The target was a Dabb family protein from Planctomycetota.

Target sequence: MKPRRSVFLIAVSASALAGCVSTGSPRPVAAISHVVFVSLADPARADALLSDADASLASIPGVAAYAAGPHIDTGRPTVLQDYDIGMVIGFDSEADYAAYVAHPDHVAFVARWKPHLTALRVYDIHDPE

Starting minibinder sequence: MDLKLTKEEKEAIEGMSPVFIAAHAKNFGANARKKAKEDEPIPLEFSDSKGKMFFVYVSPEDREAMLKLLEEVLERKKKQ

Computed backbone of the complex, before any changes:
Amino acid sequence: MKPRRSVFLIAVSASALAGCVSTGSPRPVAAISHVVFVSLADPARADALLSDADASLASIPGVAAYAAGPHIDTGRPTVLQDYDIGMVIGFDSEADYAAYVAHPDHVAFVARWKPHLTALRVYDIHDPE
Amino acid sequence: MDLKLTKEEKEAIEGMSPVFIAAHAKNFGANARKKAKEDEPIPLEFSDSKGKMFFVYVSPEDREAMLKLLEEVLERKKKQ
């Protein structure tokens, strides 16, 4: 049935998390959000890039938030559609971000995919506290 | 050991902030120790102030020199 409920989700983690849901205010994503939009020479590689990123990047120590997926067309004309994969990777400090950048798994991921890219747009967002 | 870095690569390394240089020195050093008996080059990835991305693949005979360079740059930036 409902499945897919946008719910949520909050996903979730351990049973203790039911008591941790904050009411009344949205939770910050992270102190630093590293936002990346990737365009591929061959869009058929998008699923492979996404699977590789999920496996290689999301578990790097210091990653505090991780979201990655393809463009979704919601019908809004002001939304750019010139990328294949978007990613948001959050960190609690500049030191954690720097460690992620220098981490061997990140370096290997970038080395694997850079030859397949036609564009890489990168934005860093500071949301202190 | 003679590192074969282009002028642009050297300038990009020299231009990194202390926190990024420290992360590279730590992670490169740990990776070199983990792969001490392997002949495979160890990659480093970094960017310059214009966003140009560089990959430097460090051969086994150059690992000590690269780590020394990263540490020397870090130390110079700490004293500035």

All structures and effects on binding were predicted computationally, and none was measured.

## Variant 1: F20I

Introducing F20I into the binder's second helix decreased its predicted affinity for the target. In the starting design, which served as the first parent, Phe20 lay against target residues Tyr97, Ala98 and Val101. The variant could not be placed reliably, so its contacts were unknown, but the shorter, β-branched isoleucine may have fitted this hydrophobic patch poorly. Phe20 was retained.

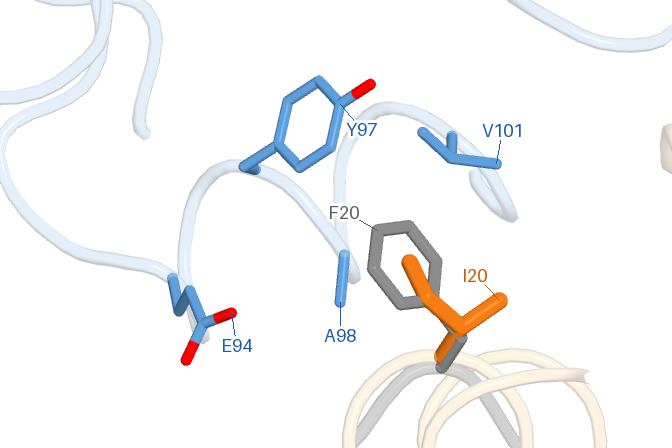
Close-up of F20I, with the old side chain in gray, the new one in orange, and target residues Glu94, Tyr97, Ala98 and Val101 in blue. Throughout, dashed lines are the polar contacts of just the one model drawn; the text follows the consensus of the predictions, so the two can differ.

## Variant 2: F55M

With F55M in the binder's second strand, the modelled association with the target seemed to hold. Phe55 had contacted target residues Val110, Ala111 and Lys114. Methionine kept the first two, and binder Glu45 also reached Val110. A long, flexible nonpolar chain could apparently stand in for the ring, but it offered no advantage and was not adopted.

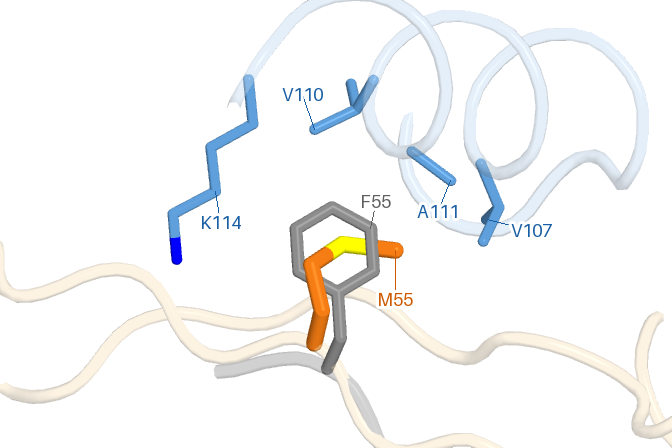
F55M beside target residues Val107, Val110, Ala111 and Lys114.

## Variant 3: P43M

The P43M substitution, in the binder's first strand, was predicted to be neutral for binding. Proline had touched only Val107 of the target, whereas methionine extended along the same helix to Ala108 and Ala111. Binder Glu45 again gained contact with target Val110. The wider footprint brought no evident benefit, and the parent was kept.

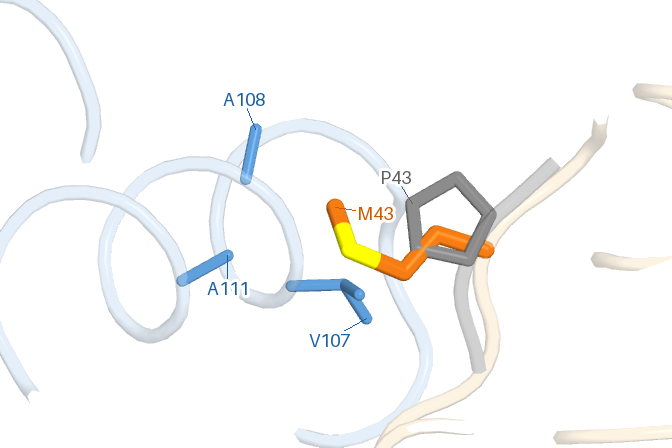
P43M with target residues Val107, Ala108 and Ala111.

## Variant 4: V19I

The model suggested that V19I, in the binder's second helix, left affinity where it was. Val19 had rested on target residues Glu94 and Ala95. Isoleucine preserves valine's branched, nonpolar character, which may explain the tolerance, although the variant's placement was too uncertain for contacts to be compared. The substitution was not carried forward.

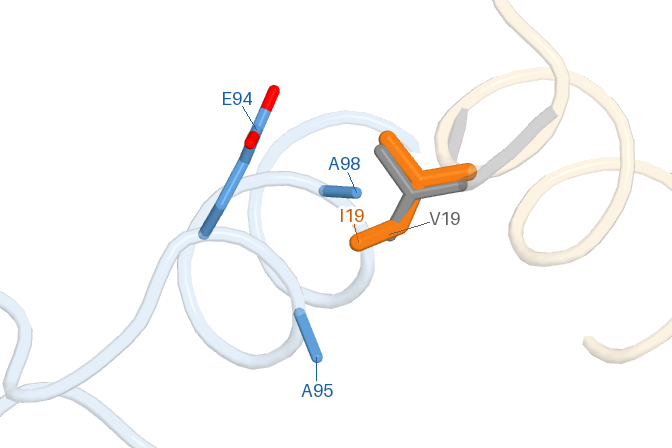
V19I near target residues Glu94, Ala95 and Ala98.

## Variant 5: V19K and A23W

According to the model, V19K and A23W together likely diminished binding. In the parent's second helix, Val19 met target Glu94 and Ala95, while Ala23, one turn along, sat against target Ala98. No dependable arrangement emerged for the variant. Tryptophan may have been too bulky for the alanine's space, or lysine a poor replacement for a compact nonpolar group, but the effects could not be separated. Both were discarded.

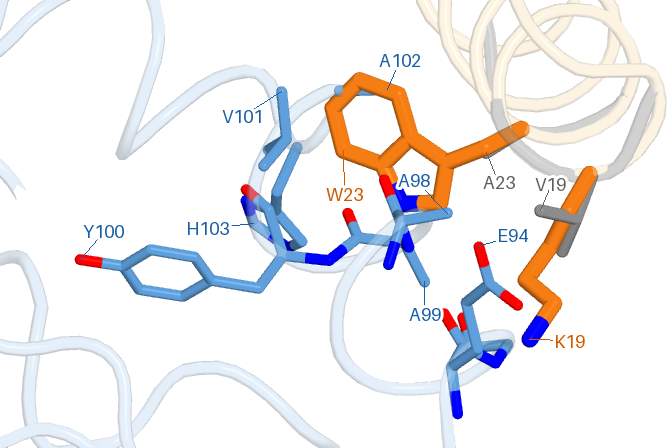
V19K and A23W laid onto the parent's pose, alongside target residues including Glu94, Ala95, Ala98 and Ala102.

## Variant 6: E45L

Predicted binding with E45L, in the binder's first strand, improved greatly. Glu45 had contacted target Val107 alone, whereas leucine packed against both Val107 and Val110. Glutamate had also reached Val110 in variants 2 and 3 without benefit, so the nature of the contact probably mattered. Leucine can cover two valines without the cost of stripping water from a charged group. This variant became the parent.

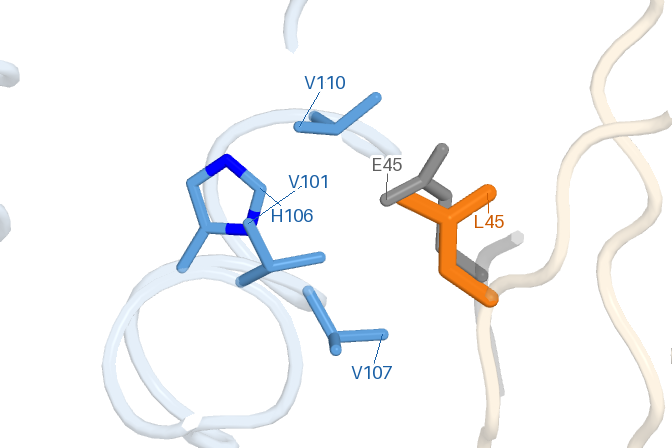
E45L among target residues Val101, His106, Val107 and Val110.

## Variant 7: M53D and F55N

Introducing M53D and F55N into the binder's second strand sharply decreased its computed affinity. Met53 and Phe55 had both lain against target Val110 and Lys114, with Phe55 also covering Ala111. The variant had no well-defined position on the target. Exchanging two large hydrophobic side chains for short polar ones probably removed much of this packing, although neither substitution was tested alone. The parent was retained.

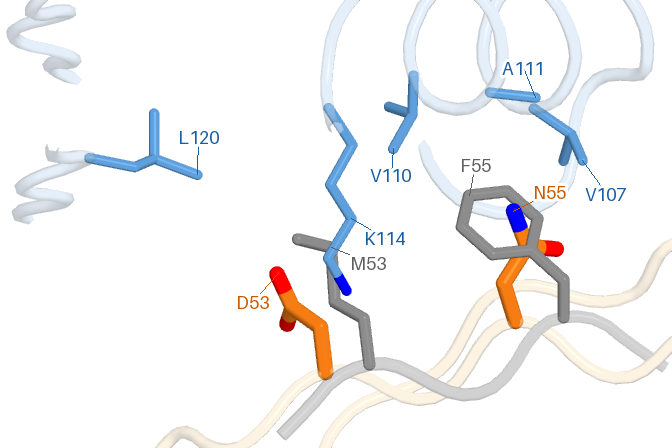
M53D and F55N with target residues Val107, Val110, Ala111, Lys114 and Leu120.

## Variant 8: K52E

With K52E in the binder's second strand, the predicted association seemed to improve. Neither lysine nor glutamate made a persistent contact with the target, so the contacts did not explain the result. The charge reversal might have altered longer-range electrostatics or interactions within the binder. K52E was carried forward alongside E45L.

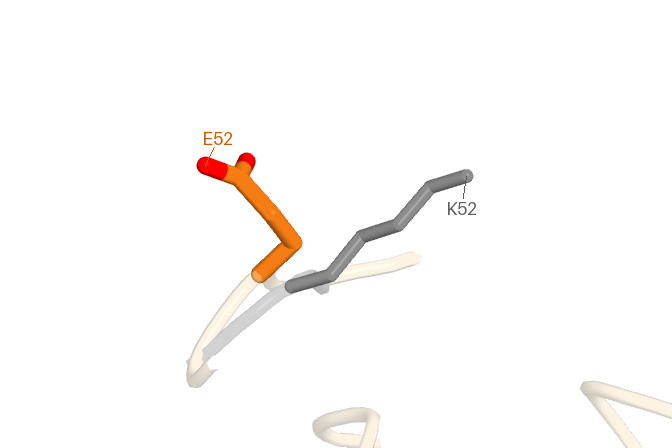
K52E, with no target residue near enough to be drawn.

## Variant 9: N31E

The N31E substitution, in the binder's second helix, was computed to be stabilizing for binding. Asn31 had only grazed target Pro104, whereas glutamate packed against it. Glutamate has one more methylene group, which plausibly gave it the reach to meet the proline ring while leaving its charge exposed to water. N31E was added to the parent.

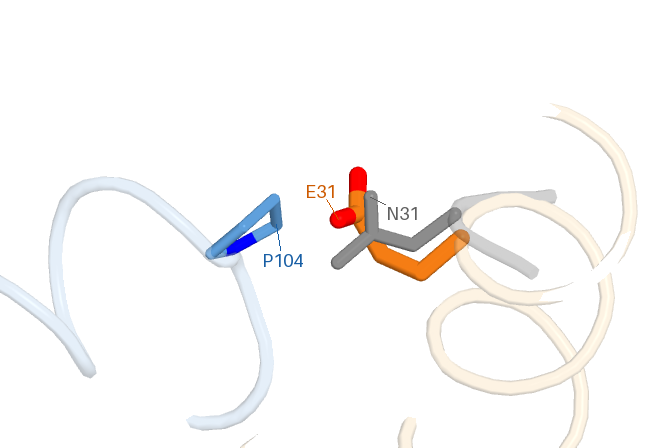
N31E next to target residue Pro104.

## Variant 10: F20M

The model suggested that F20M left affinity for the target essentially unchanged. In this parent, binder Phe20 contacted target Glu94, Tyr97, Ala98 and Val101, of which methionine retained Ala98 and Val101. Taken with the earlier F20I result, this implied that an aromatic ring was dispensable but that the length or shape of the nonpolar side chain mattered. Phe20 stayed in place.

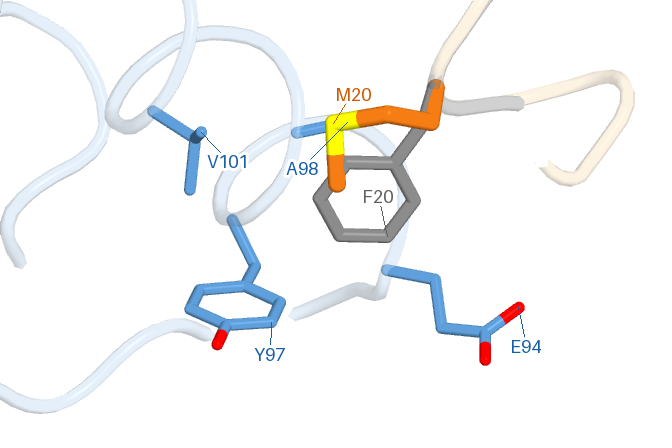
F20M beside target residues Glu94, Tyr97, Ala98 and Val101.

## Variant 11: F55L

Judging from the model, F55L likely diminished binding. Binder Phe55 now spanned target Val107, Val110 and Ala111, but leucine reached only Ala111. Methionine, tolerated here in an earlier parent, had kept Val110 as well. Hydrophobicity alone therefore seemed insufficient, and the position probably needed enough length to reach that valine. The substitution was dropped.

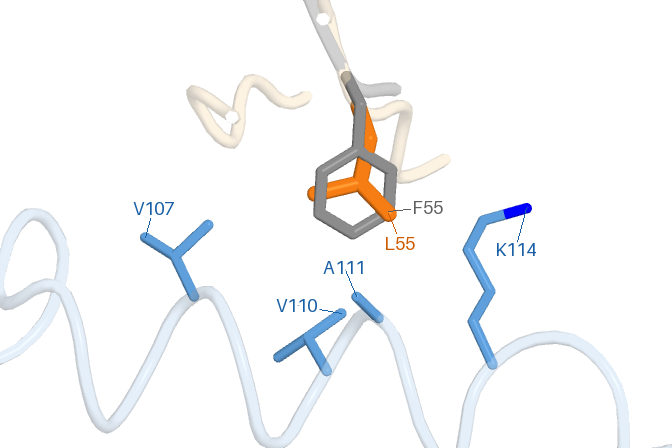
F55L with target residues Val107, Val110, Ala111 and Lys114.

## Variant 12: E61K

Modelled binding with E61K held steady. Position 61 lay in the binder's third helix, and neither side chain engaged the target consistently. Unlike K52E, this charge reversal outside the contact surface had no evident effect, and it was not kept.

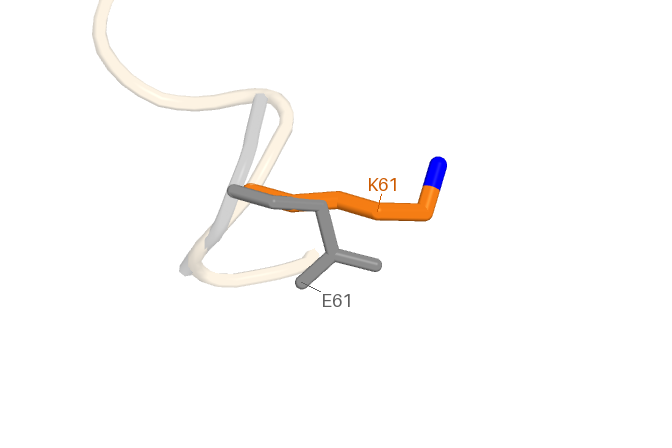
E61K, with no target residue close enough to appear.

## Variant 13: V19I and G29A

Introducing V19I and G29A into the binder's second helix left its predicted affinity about the same. Ile19 contacted target Glu94 and Ala95 as valine had, while binder Phe20 lost its contact with Glu94. Binder position 29 made no lasting contact with the target as either residue. Alanine generally favors a helix more than glycine does, but the pair showed no net benefit and was set aside.

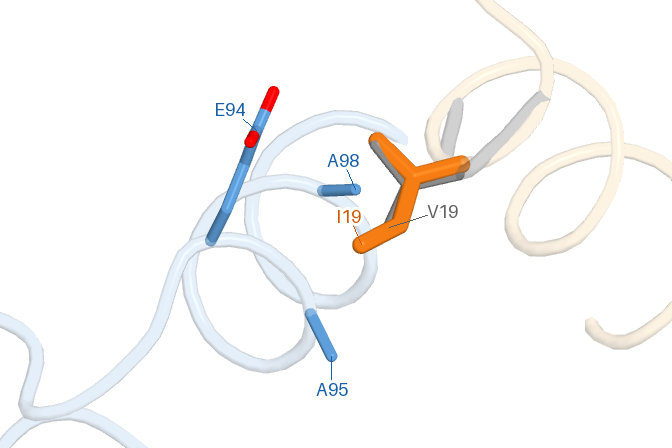
The V19I substitution of this pair, with target residues Glu94, Ala95 and Ala98.

## Variant 14: H24Y and N27H

With H24Y and N27H in the binder's second helix, the computed association seemed to improve. His24 had touched only target Ala102, and tyrosine added Val101. Binder Asn27 had packed against target Ala102 and formed hydrogen bonds to the backbone of Ala99 and Ala102. Histidine kept only the bond to Ala99 but lay against Ala99, Ala102, His103 and Pro104.

The two rings probably covered the end of this target helix and the adjoining turn more fully, outweighing the lost hydrogen bond. Their separate contributions were unknown, and both entered the parent.

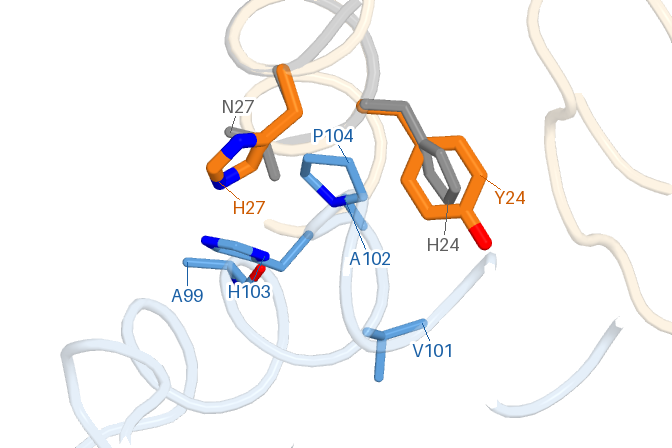
H24Y and N27H with target residues Ala99, Val101, Ala102, His103 and Pro104.

## Variant 15: F20Y and F55I

The combination of F20Y and F55I was predicted to be destabilizing for binding. Binder Tyr20 kept target Ala98 and Val101 but lost Glu94 and Tyr97, while binder Ile55 kept target Ala111 but lost Val107 and Val110. The first pattern matched the neutral F20M and the second the unfavorable F55L. This pointed to position 55 as the likelier cause, although a cost from the tyrosine hydroxyl could not be excluded. Both phenylalanines were retained.

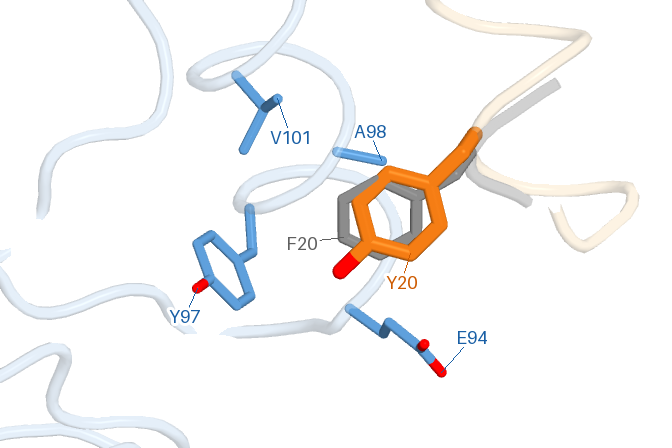
The F20Y substitution of this pair, with target residues Glu94, Tyr97, Ala98 and Val101.

## Variant 16: V19S

The model suggested that V19S left affinity lower than before. Serine remained against target Glu94 but lost valine's contact with Ala95, and binder Ser17 gained a hydrogen bond to Glu94. That bond apparently did not compensate for the lost nonpolar packing, perhaps because water competes well for a glutamate side chain. Val19 was kept.

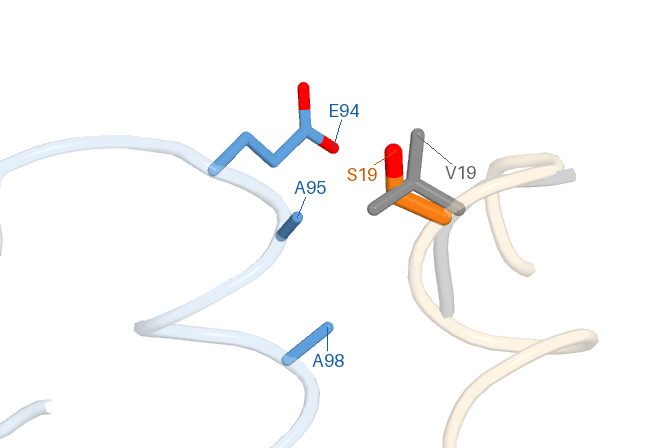
V19S near target residues Glu94, Ala95 and Ala98.

## Variant 17: L45T

By the model's account, L45T likely weakened binding. Threonine kept leucine's contact with target Val107 but fell short of Val110. In addition, binder His27 lost its hydrogen bond to the backbone of target Ala99, and binder Phe55 lost contact with target Val107. The smaller, more polar residue may thus have shifted how the binder sat. As with E45L, the result favored a larger nonpolar side chain here, and Leu45 was retained.

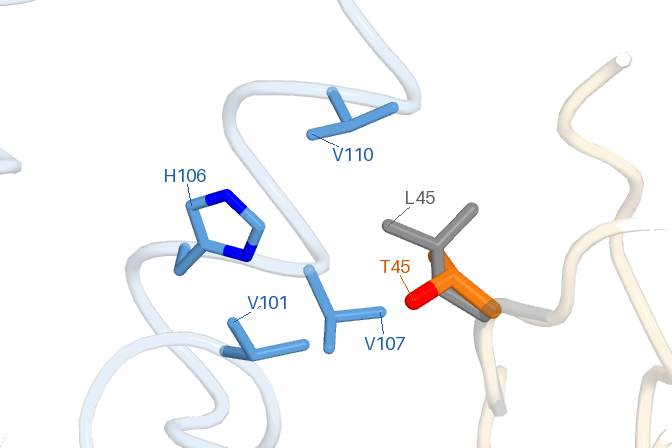
L45T among target residues Val101, His106, Val107 and Val110.

## Variant 18: A25L

Predicted binding with A25L held at the parent's level. Although position 25 belonged to the binder's second helix, which supplied much of the interface, neither alanine nor leucine made steady contact with the target. The added hydrophobic bulk presumably had no target surface to cover, and it was not adopted.

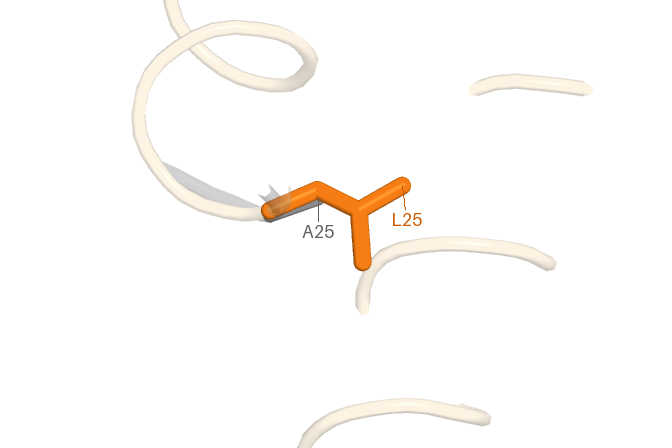
A25L, with no target residue within drawing distance.

## Variant 19: V19I

Introducing V19I alone into the current parent left its modelled affinity essentially unchanged. Isoleucine met the same target residues as valine, Glu94 and Ala95. In agreement with variants 4 and 13, the extra carbon seemed to be accommodated without adding anything useful, and the parent was kept.

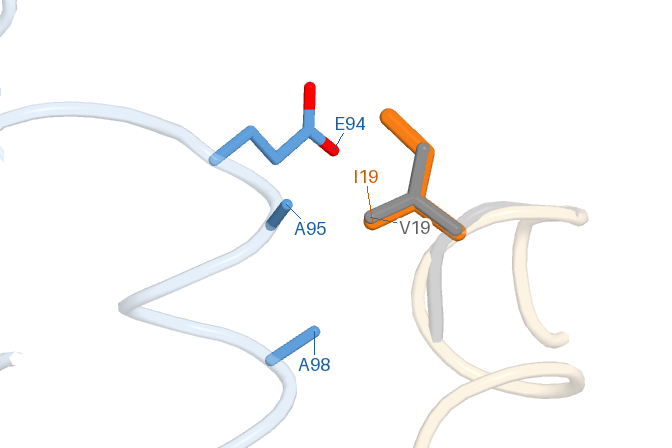
V19I beside target residues Glu94, Ala95 and Ala98.

## Final design

The best design was variant 14, which carried H24Y, N27H, N31E, E45L and K52E. Its predicted binding was far better than that of the starting design, and its interface was modelled with confidence.

Final sequence: MDLKLTKEEKEAIEGMSPVFIAAYAKHFGAEARKKAKEDEPIPLLFSDSKGEMFFVYVSPEDREAMLKLLEEVLERKKKQ

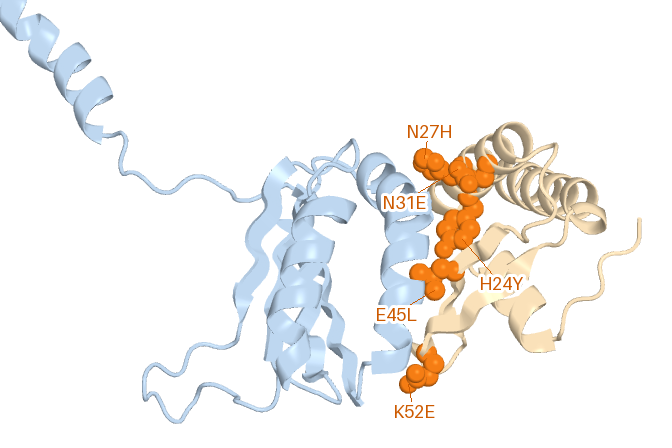
The final complex, with the target in pale blue, the binder in pale orange, and side chains that differ from the start as orange spheres.

## What the predictions favored

The predictions favored largely nonpolar coverage of two target helices rich in alanine and valine. On the binder's strands, Pro43, Leu45, Met53 and Phe55 together covered target Val107, Val110, Ala111, Lys114 and the nearby Leu120. Leucine at position 45 gave the largest predicted gain and was preferred to glutamate or threonine. Position 55 called for a long hydrophobic side chain, phenylalanine or methionine, whereas methionine at position 43 was no better than proline.

On the binder's second helix, the predictions favored valine or isoleucine at position 19, against target Glu94 and Ala95, and phenylalanine or methionine at position 20, against target Ala98 and Val101. Binder Ala23 also rested on Ala98. The binder pair Tyr24 and His27 suited the target stretch from Ala99 to Pro104, combining ring packing with a backbone hydrogen bond, and binder Glu31 added contact with Pro104. Glutamate at binder position 52 was favored for reasons the contacts did not reveal.

The substitutions to avoid, according to the predictions, mostly shortened a hydrophobic contact residue or made it polar: V19S, F20I, L45T, F55L and especially M53D with F55N. The pairs V19K with A23W and F20Y with F55I were also disfavored.